# Shaping a minibinder against a DUF985 domain-containing protein

The binder covers a patch of a DUF985 domain-containing protein where strands bearing aromatic, aliphatic and polar side chains meet exposed loops. One loop presents a histidine, a proline and a glutamate, while a stretch near the target's C-terminus is rich in phenylalanine.

Target sequence: MSSSIRSNKPDNPSPSMRSAQEVIKQLNLAPHPEKGWYIQTFEDPAKTNNRSASTAIYYLLEKGEVSHWHRVLDATEIWHHYMGAPLQLSLSFNDGKPVRDQILGPNIFSNQAPQVIIEKGEWQRAKSMGQWTLVGCTVAPGFTFARFEMAPEGWEPRGSNPSGGV

Starting minibinder, 81 residues: MPIEEFDSDEEAVENAVEALRENYGVNMSTEEMEEILSDFFSNKKQKRAEYLIERDGKTFKLIVQRDPDGKIIQFLVQLEQ

A model of the two together, with the target as the first chain:
Amino acid sequence: MSSSIRSNKPDNPSPSMRSAQEVIKQLNLAPHPEKGWYIQTFEDPAKTNNRSASTAIYYLLEKGEVSHWHRVLDATEIWHHYMGAPLQLSLSFNDGKPVRDQILGPNIFSNQAPQVIIEKGEWQRAKSMGQWTLVGCTVAPGFTFARFEMAPEGWEPRGSNPSGGV
Amino acid sequence: MPIEEFDSDEEAVENAVEALRENYGVNMSTEEMEEILSDFFSNKKQKRAEYLIERDGKTFKLIVQRDPDGKIIQFLVQLEQ
């Protein structure tokens, strides 16, 4: 099939034309223990009580990979869109209010936000809206696994009924 | 999803014990946790292991993994009762 005849793409295609595996190789990402691919890019050497002032990672989710419901108990997390498709972030305080969906993405003119702030103790769930999404995740004070909770498989926050908003 | 990397087996053990206590109210000594993880710690070539921990009527899955630099990464998930 001669799709190149209908395309004026450059020899070095734009980042949006790259496969997930090309991005993983370029950034030397490793498999995340739960889902997706990551590399830690920053651990602040400034510490209080043996805890870094901030940490940052690259994080990549492919189509079909879900960062299941989890929360950071004592630190603010920010998701930053870098490349690829937009990413749906679902947020809840597990308080009976409907899940709040936000689109993390670069198109500030179409109801996307390139940054989404996750409050302490707020449950979050993420999935790419296309073939893959590359993001940054920053946490301050720096992430510690001891202040992190992942929900059991199949868990949904109170008020998460998907048909409730139709 | 955030990640925390540990430079030593001892740091990983201490953090797992703290996570059980602080997030789930489950007490386990560092000696018990070290014994649970001992096969993984002794085999530096092993990249990933999963352990079931049953304590106080609760069941947890502890995932341990080595990054490319050999640092330890871990995840603790409570399983449904």
């Amino acid at each position: 099939m001669s799709s190149s005849i209908r395309s004026n793409k450059p020899d070095n295609p734009s980042p949006s034309m790259r496969s997930a595996q090309e991005v993983i190789k370029q950034l030397n990402l490793a498999p995340h223990p739960e889902k997706g691919w990551y590399i830690q890019t920053f651990e602040d050497p400034a510490k209080t009580n043996n805890r870094s002032a901030s940490t940052a990672i690259y994080y990549l989710l492919e189509k079909g990979e879900v960062s299941h419901w989890h929360r950071v108990l004592d630190a603010t997390e920010i998701w930053h869109h870098y490349m690829g498709a937009p990413l749906q972030l679902s947020l809840s305080f597990n308080d009976g209010k409907p899940v709040r969906d936000q689109i993390l993405g670069p198109n500030i003119f179409s109801n996307q936000a390139p940054q989404v702030i996750i409050e302490k103790g707020e449950w979050q769930r993420a999935k790419s809206m296309g073939q893959w999404t590359l993001v940054g995740c920053t946490v301050a004070p720096g992430f510690t696994f001891a202040r992190f909770e992942m929900a059991p498989e199949g868990w949904e926050p109170r008020g998460s009924n998907p048909s409730g908003g139709v | 999803m955030p990640i925390e990397e540990f430079d030593s087996d001892e740091e990983a053990v201490e953090n797992a014990v703290e996570a059980l206590r602080e997030n789930y109210g489950v007490n386990m000594s560092t000696e018990e946790m070290e014994e649970i993880l001992s096969d993984f710690f002794s085999n530096k070539k092993q990249k990933r292991a999963e352990y079931l921990i049953e304590r106080d009527g609760k069941t947890f899955k502890l995932i341990v993994q080595r990054d490319p630099d050999g640092k330890i990464i871990q995840f603790l998930v409570q399983l449904e009762q």

All structures and outcomes here are computed, and none comes from a binding experiment. Each step mutates the baseline, meaning the best design so far, and is judged against it.

## The binder's strands and their surroundings

Step 1. What follows from Glu4Asp + Phe75Leu, in the binder's N-terminal loop and third strand?

Prediction: The pair is expected to hurt and is dropped. In the baseline, binder Glu4 hydrogen-bonds to target Thr144 and the Phe145 backbone, while binder Phe75 lies against target residues including Pro33, Phe145 and Phe148. The mutant cannot be placed reliably on the target. Aspartate may be too short to keep those bonds, but neither mutation is tested alone.

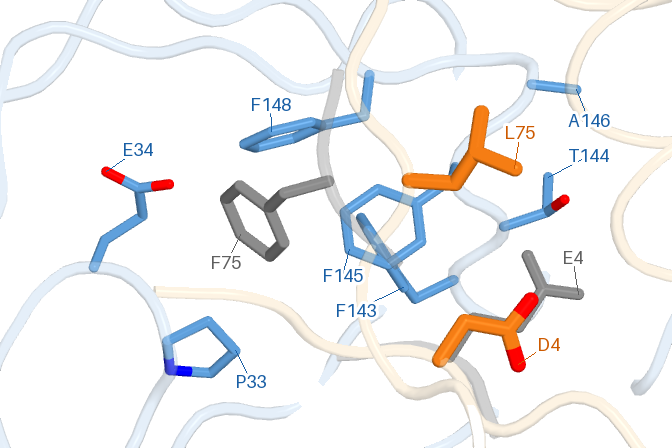
Glu4Asp + Phe75Leu, with old side chains in gray, new ones in orange and target residues, including Pro33, Thr144, Phe145 and Phe148, in blue. The close-ups each come from a single predicted structure, whose polar contacts are dashed; the text goes by what most predictions agree on, which may be fewer bonds.

Step 2. How does Val77Thr, on the third strand, fare?

Prediction: The modelled interface is essentially unchanged, so the baseline stays. Valine and threonine have similar branched shapes, and both rest against target Met150.

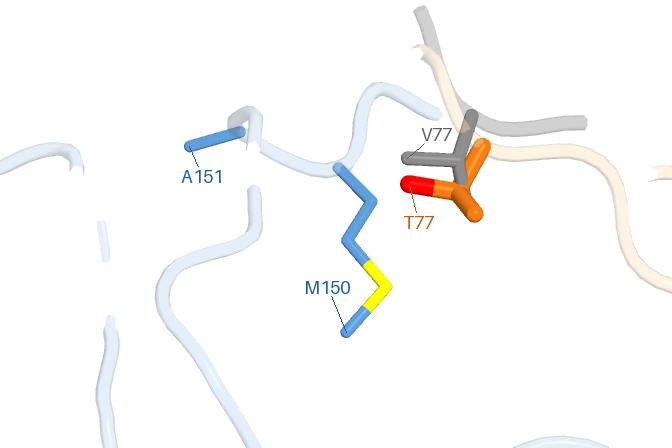
Val77Thr beside target Met150 and Ala151.

Step 3. What does Gln78Ser do, one position along?

Prediction: It is expected to make little difference and is not kept. Binder Gln78 only grazes target Pro152, and serine only grazes Met150 and Pro152. Neither polar side chain appears to make much use of this nonpolar patch.

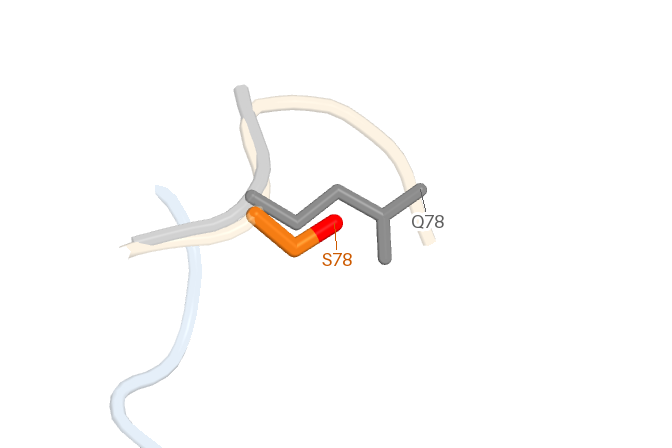
Gln78Ser, with no target residue near enough to draw.

Step 4. What is the effect of Arg48Glu, on the first strand?

Prediction: The mutant is expected to be a weaker binder, so arginine stays. Binder Arg48 donates a hydrogen bond to the backbone of target Pro33. Glutamate cannot do this with its side chain, and its negative charge may be unwelcome near target Glu34. The mutant has no dependable placement, so both explanations are tentative.

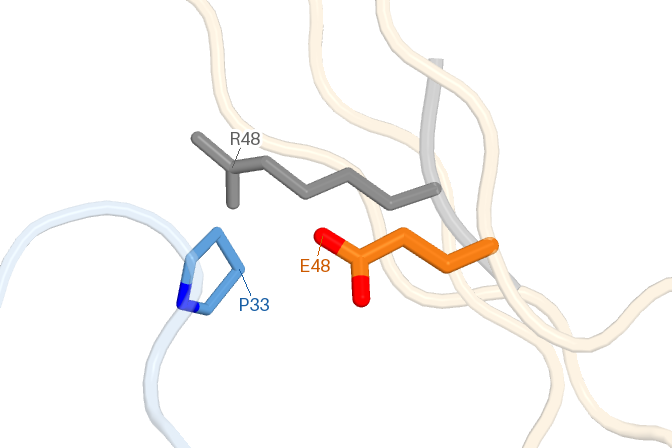
Arg48Glu beside target Pro33.

Step 5. How does the third strand respond to Gln78Pro?

Prediction: The modelled interface improves, and this becomes the baseline. Where glutamine brushes target Pro152, proline sits against Met150, Ala151 and Pro152. Its compact nonpolar ring plausibly suits this patch better than glutamine or serine, and may steady the backbone. Elsewhere, binder Tyr24 gains a hydrogen bond to the target's Met150 backbone, and target Phe145 trades packing with binder Phe75 for packing with binder Glu4.

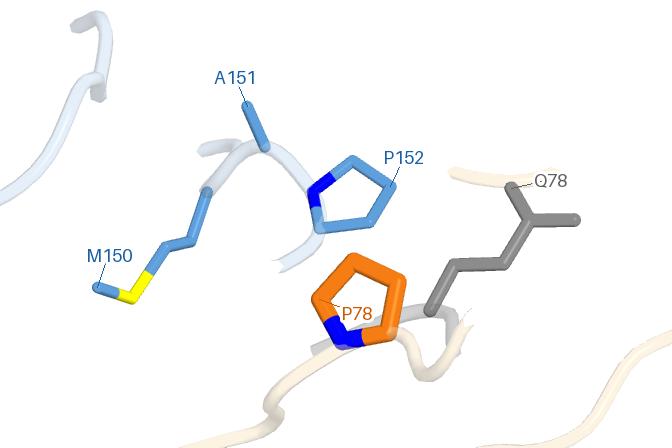
Gln78Pro with target Met150, Ala151 and Pro152.

Step 6. What happens with Phe75Asn, on the same strand?

Prediction: It is expected neither to help nor to hurt, and the baseline stands. The binder's ring touches target His32, Pro33, Glu34, Phe148 and Met150, whereas asparagine retains only Met150. Binder Glu4 also stops packing against target Phe145. Despite its broad contact, the ring apparently brings little net benefit.

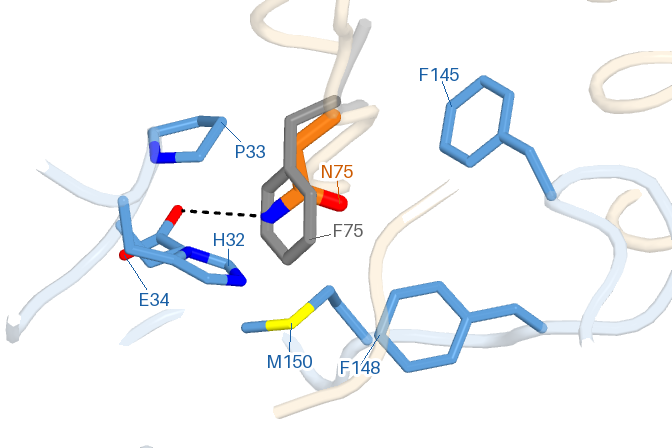
Phe75Asn among target His32, Pro33, Glu34, Phe145, Phe148 and Met150.

Step 7. What comes of Asn15Met + Phe75Gly, in the first helix and third strand?

Prediction: This design is expected to be a stronger binder, and both mutations are carried forward. Binder Asn15 hardly reaches target Thr144 and Phe145, but methionine lays its flexible nonpolar chain on Phe145 and Ala146. Glycine gives up nearly all of the ring's contact. Binder Pro2 gains a backbone hydrogen bond to target His32, and binder Asn23 settles against target Arg147 and Phe148 while losing its bond to the Ala146 backbone. New packing, relief of crowding or both could be responsible.

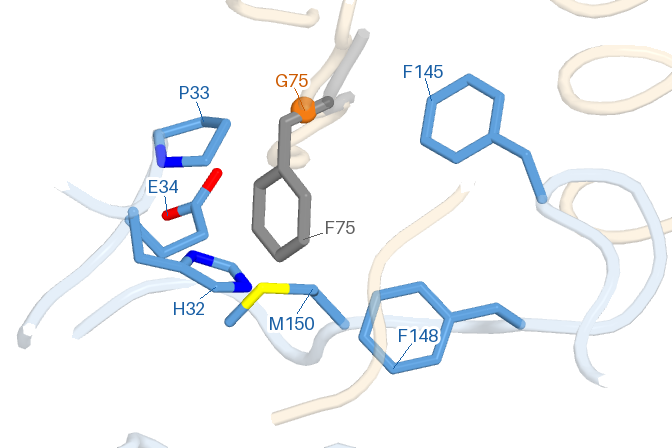
Phe75Gly among target His32, Pro33, Glu34, Phe145, Phe148 and Met150.

Step 8. What does Val77Thr do on this baseline?

Prediction: The modelled interface holds level, and valine stays. Binder Val77 now only skims target Glu34 and Met150, while threonine hydrogen-bonds to the former and packs against the latter. The backbone of binder Leu76 also bonds to target Glu34, but binder Arg48 loses its bond to target Pro33. The gains and the loss may cancel, or all may be minor.

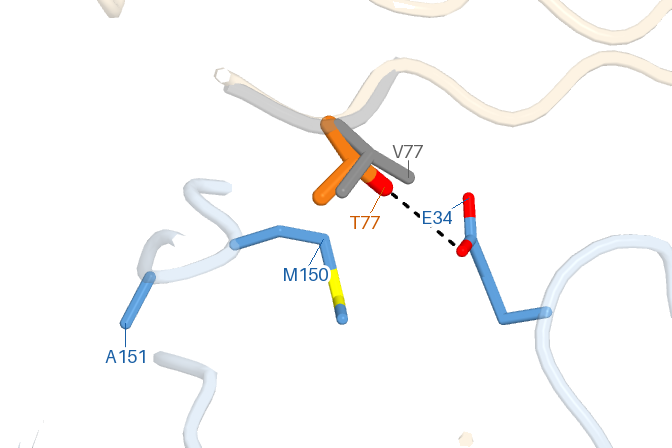
Val77Thr with target Glu34, Met150 and Ala151.

## The N-terminal loop and the third strand

Step 9. How does Pro2Gly, near the tip of the binder's chain, turn out?

Prediction: It is expected to help and joins the baseline. Glycine keeps the backbone hydrogen bond to target His32 but gives up proline's packing against target Glu77, Val139 and Phe143. Binder Met1 leaves target Ser67 and Met150, meets Ile57, and switches its backbone bond from target His32 to Glu77. Binder Ile3 also reaches target Gln40. Glycine's flexibility probably lets these hydrophobic neighbours seat themselves better.

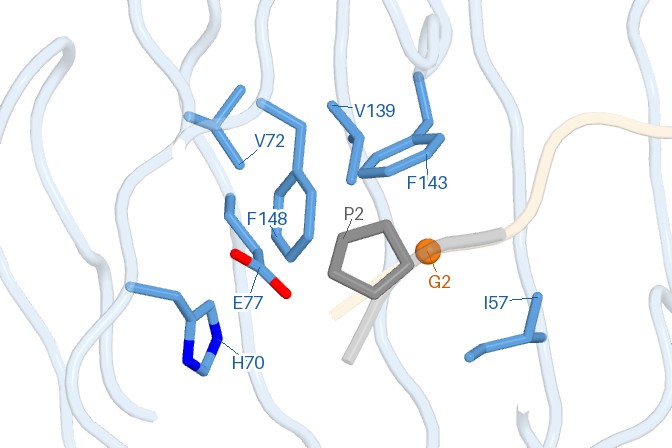
Pro2Gly with target residues including Ile57, Glu77, Val139 and Phe143.

Step 10. What does Val77Ala bring to the third strand?

Prediction: Binding is expected to stay about the same, and the mutation is set aside. Alanine rests on target Met150, which valine only brushes. With threonine also neutral, this binder position seems tolerant of small side chains.

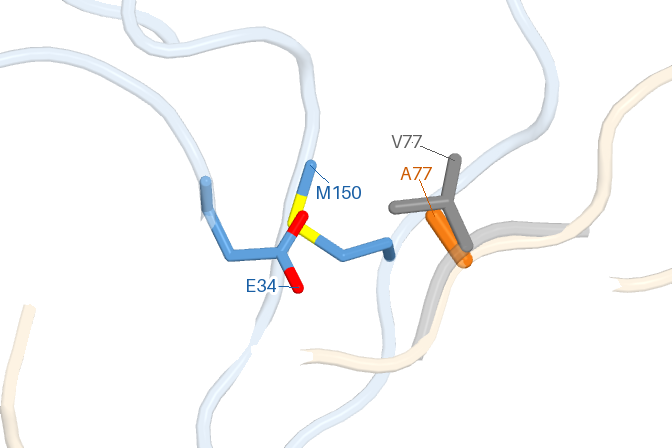
Val77Ala beside target Glu34 and Met150.

Step 11. What results from Asp69Arg + Pro78Glu, in a loop and the third strand?

Prediction: The modelled interface deteriorates sharply, and neither mutation is kept. Binder position 69 makes no lasting target contact with either side chain. Glutamate at binder position 78 loses proline's fit against target Met150, Ala151 and Pro152, merely grazing the last. Binder Asn23 also loses its bond to the target's Phe145 backbone and its packing against Arg147 and Phe148. Removing proline is the likelier cause, though it is not isolated.

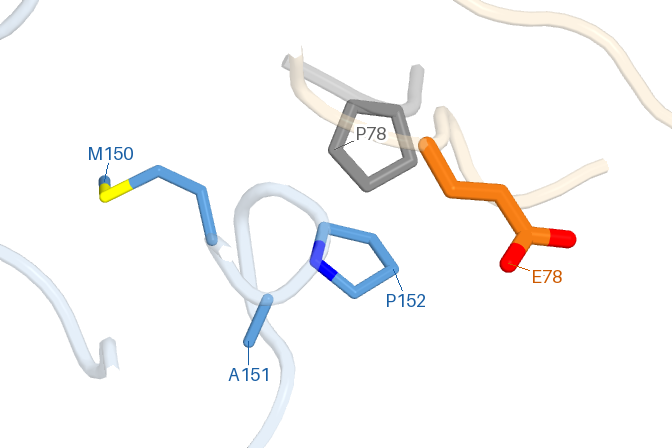
Pro78Glu with target Met150, Ala151 and Pro152.

## Around the target's phenylalanine-rich stretch

Step 12. How does Asn23Val + Pro78Glu, in the first helix and third strand, compare?

Prediction: This is expected to be a much weaker binder, so the baseline remains. Binder Asn23 hydrogen-bonds to the backbone of target Phe145 and Phe148 and lies against Arg147 and Phe148. Valine has no polar group for those bonds and touches only target Glu149, while glutamate again barely reaches target Pro152. Both large setbacks share Pro78Glu, which casts suspicion on it without clearing its partners.

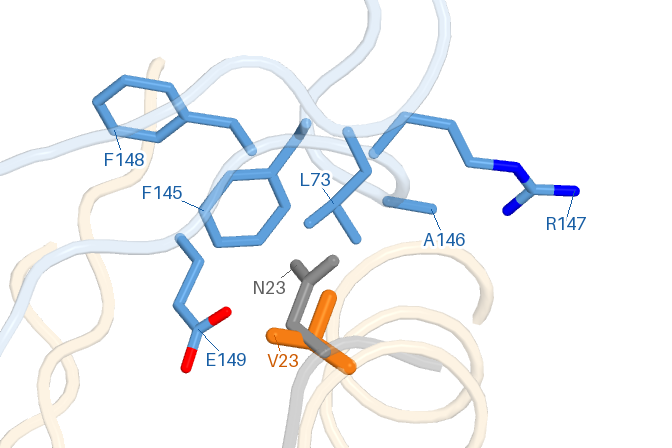
Asn23Val with target residues including Phe145, Arg147, Phe148 and Glu149.

Step 13. What about Ile53Val, on the first strand?

Prediction: No real change is expected, and isoleucine stays. Neither side chain holds a contact with the target, so trimming one carbon probably leaves the interface undisturbed.

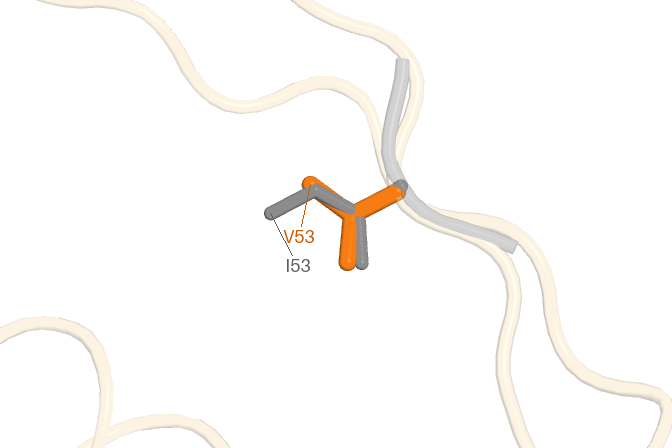
Ile53Val, with no target residue close enough to show.

Step 14. Where does Gln74Ala, on the third strand, leave the design?

Prediction: The modelled interface neither improves nor deteriorates, and the baseline is retained. Alanine meets target Phe145 as glutamine does, and binder Phe6 now packs against that ring too. The glutamine's amide therefore seems dispensable.

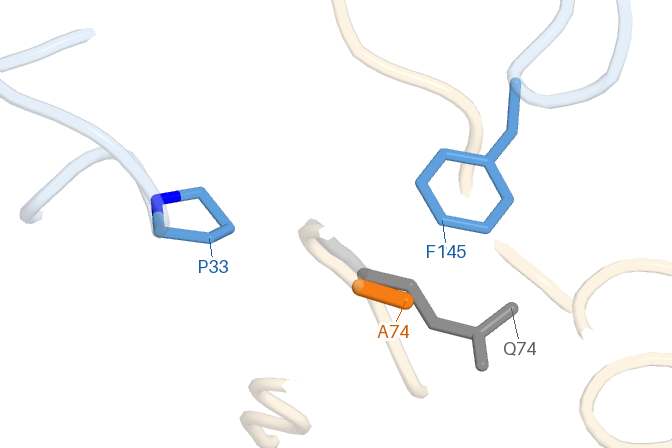
Gln74Ala with target Pro33 and Phe145.

Step 15. What does Asn23His do in the first helix?

Prediction: It is expected to hurt and is dropped. Histidine keeps the bond to the target's Phe148 backbone, exchanges the Phe145 bond for one to Ala146, and adds packing against target Leu73 and Glu149. However, binder Glu4 loses its bond to target Thr144, and binder Met15 leaves target Ala146. The bulkier ring may win its own contacts at the expense of others.

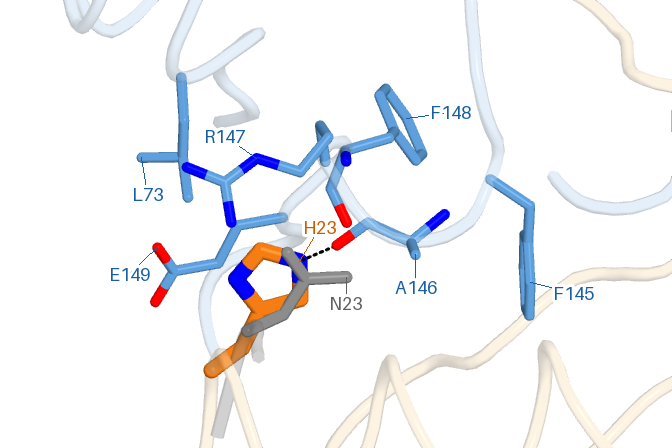
Asn23His with target residues including Leu73, Phe145, Ala146, Phe148 and Glu149.

Step 16. How does Phe6Pro, in the N-terminal loop, fare?

Prediction: The modelled interface deteriorates, so phenylalanine stays. Binder Phe6 only grazes target Phe145, and proline makes no steady contact. Again binder Glu4 loses its bond to target Thr144 and binder Met15 leaves target Ala146, while binder Asn23 shifts its packing from target Arg147 to Ala146. Proline's rigidity, or the missing aromatic ring, may alter how the loop sits.

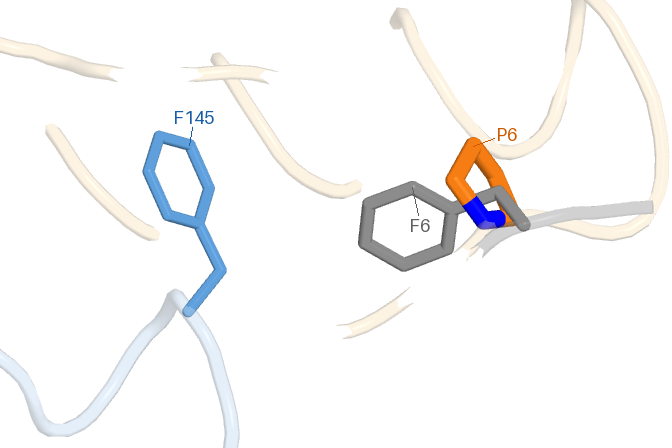
Phe6Pro beside target Phe145.

Step 17. What follows from Phe41Leu + Glu80Pro, in the second helix and C-terminal tail?

Prediction: The pair is expected to be roughly neutral and is not adopted. Binder position 41 has no lasting target contact before or after. Binder Glu80 has none either, and proline there only skims target Pro152 and Glu153, apparently too lightly to matter.

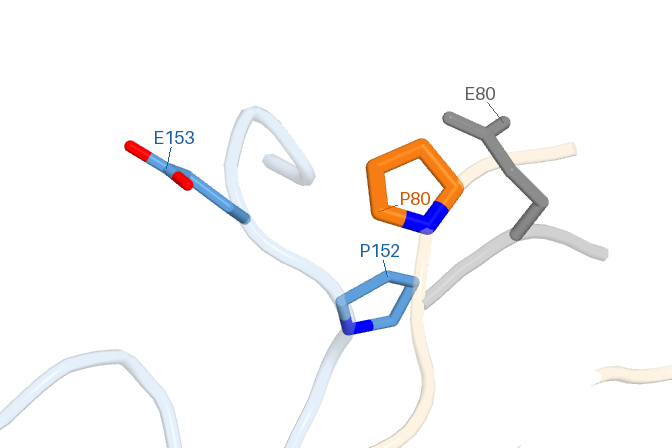
Glu80Pro with target Pro152 and Glu153.

## The whole interface

The best design carries Pro2Gly + Asn15Met + Phe75Gly + Gln78Pro. It is expected to be a much stronger binder than the start, and its interface is modelled with confidence.

Final sequence: MGIEEFDSDEEAVEMAVEALRENYGVNMSTEEMEEILSDFFSNKKQKRAEYLIERDGKTFKLIVQRDPDGKIIQGLVPLEQ

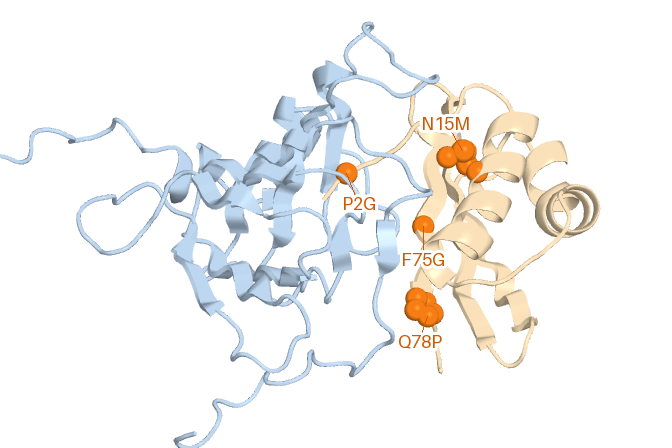
The final complex, with the target in pale blue, the binder in pale orange and side chains that differ from the start as orange spheres.

At the binder's N-terminus, the predictions favor hydrophobic side chains flanking a flexible Gly2. Binder Met1 lies among target His32, Ile57, Tyr59, His70, Trp79 and Phe148, while binder Ile3 and Ile73 cover target Pro33 and Tyr38, although these three binder residues are never varied.

Along the target's stretch from Thr144 to Pro152, they favor nonpolar packing combined with hydrogen bonds to exposed backbone. The binder's long, acidic Glu4 and compact amide Asn23 supply such bonds, as does its Tyr24. Binder Pro78 fits target Met150 through Pro152, and binder Met15, favored together with Gly75, covers target Phe145 and Ala146. Binder positions 74 and 77 tolerate alanine.

The predictions disfavor histidine at binder position 23, proline at 6 and glutamate at 48. They also disfavor Glu4Asp + Phe75Leu and, most strongly, both pairs containing Pro78Glu. On this surface, extra contact by one side chain is a poor guide to the predicted outcome unless the rest of the interface is weighed with it.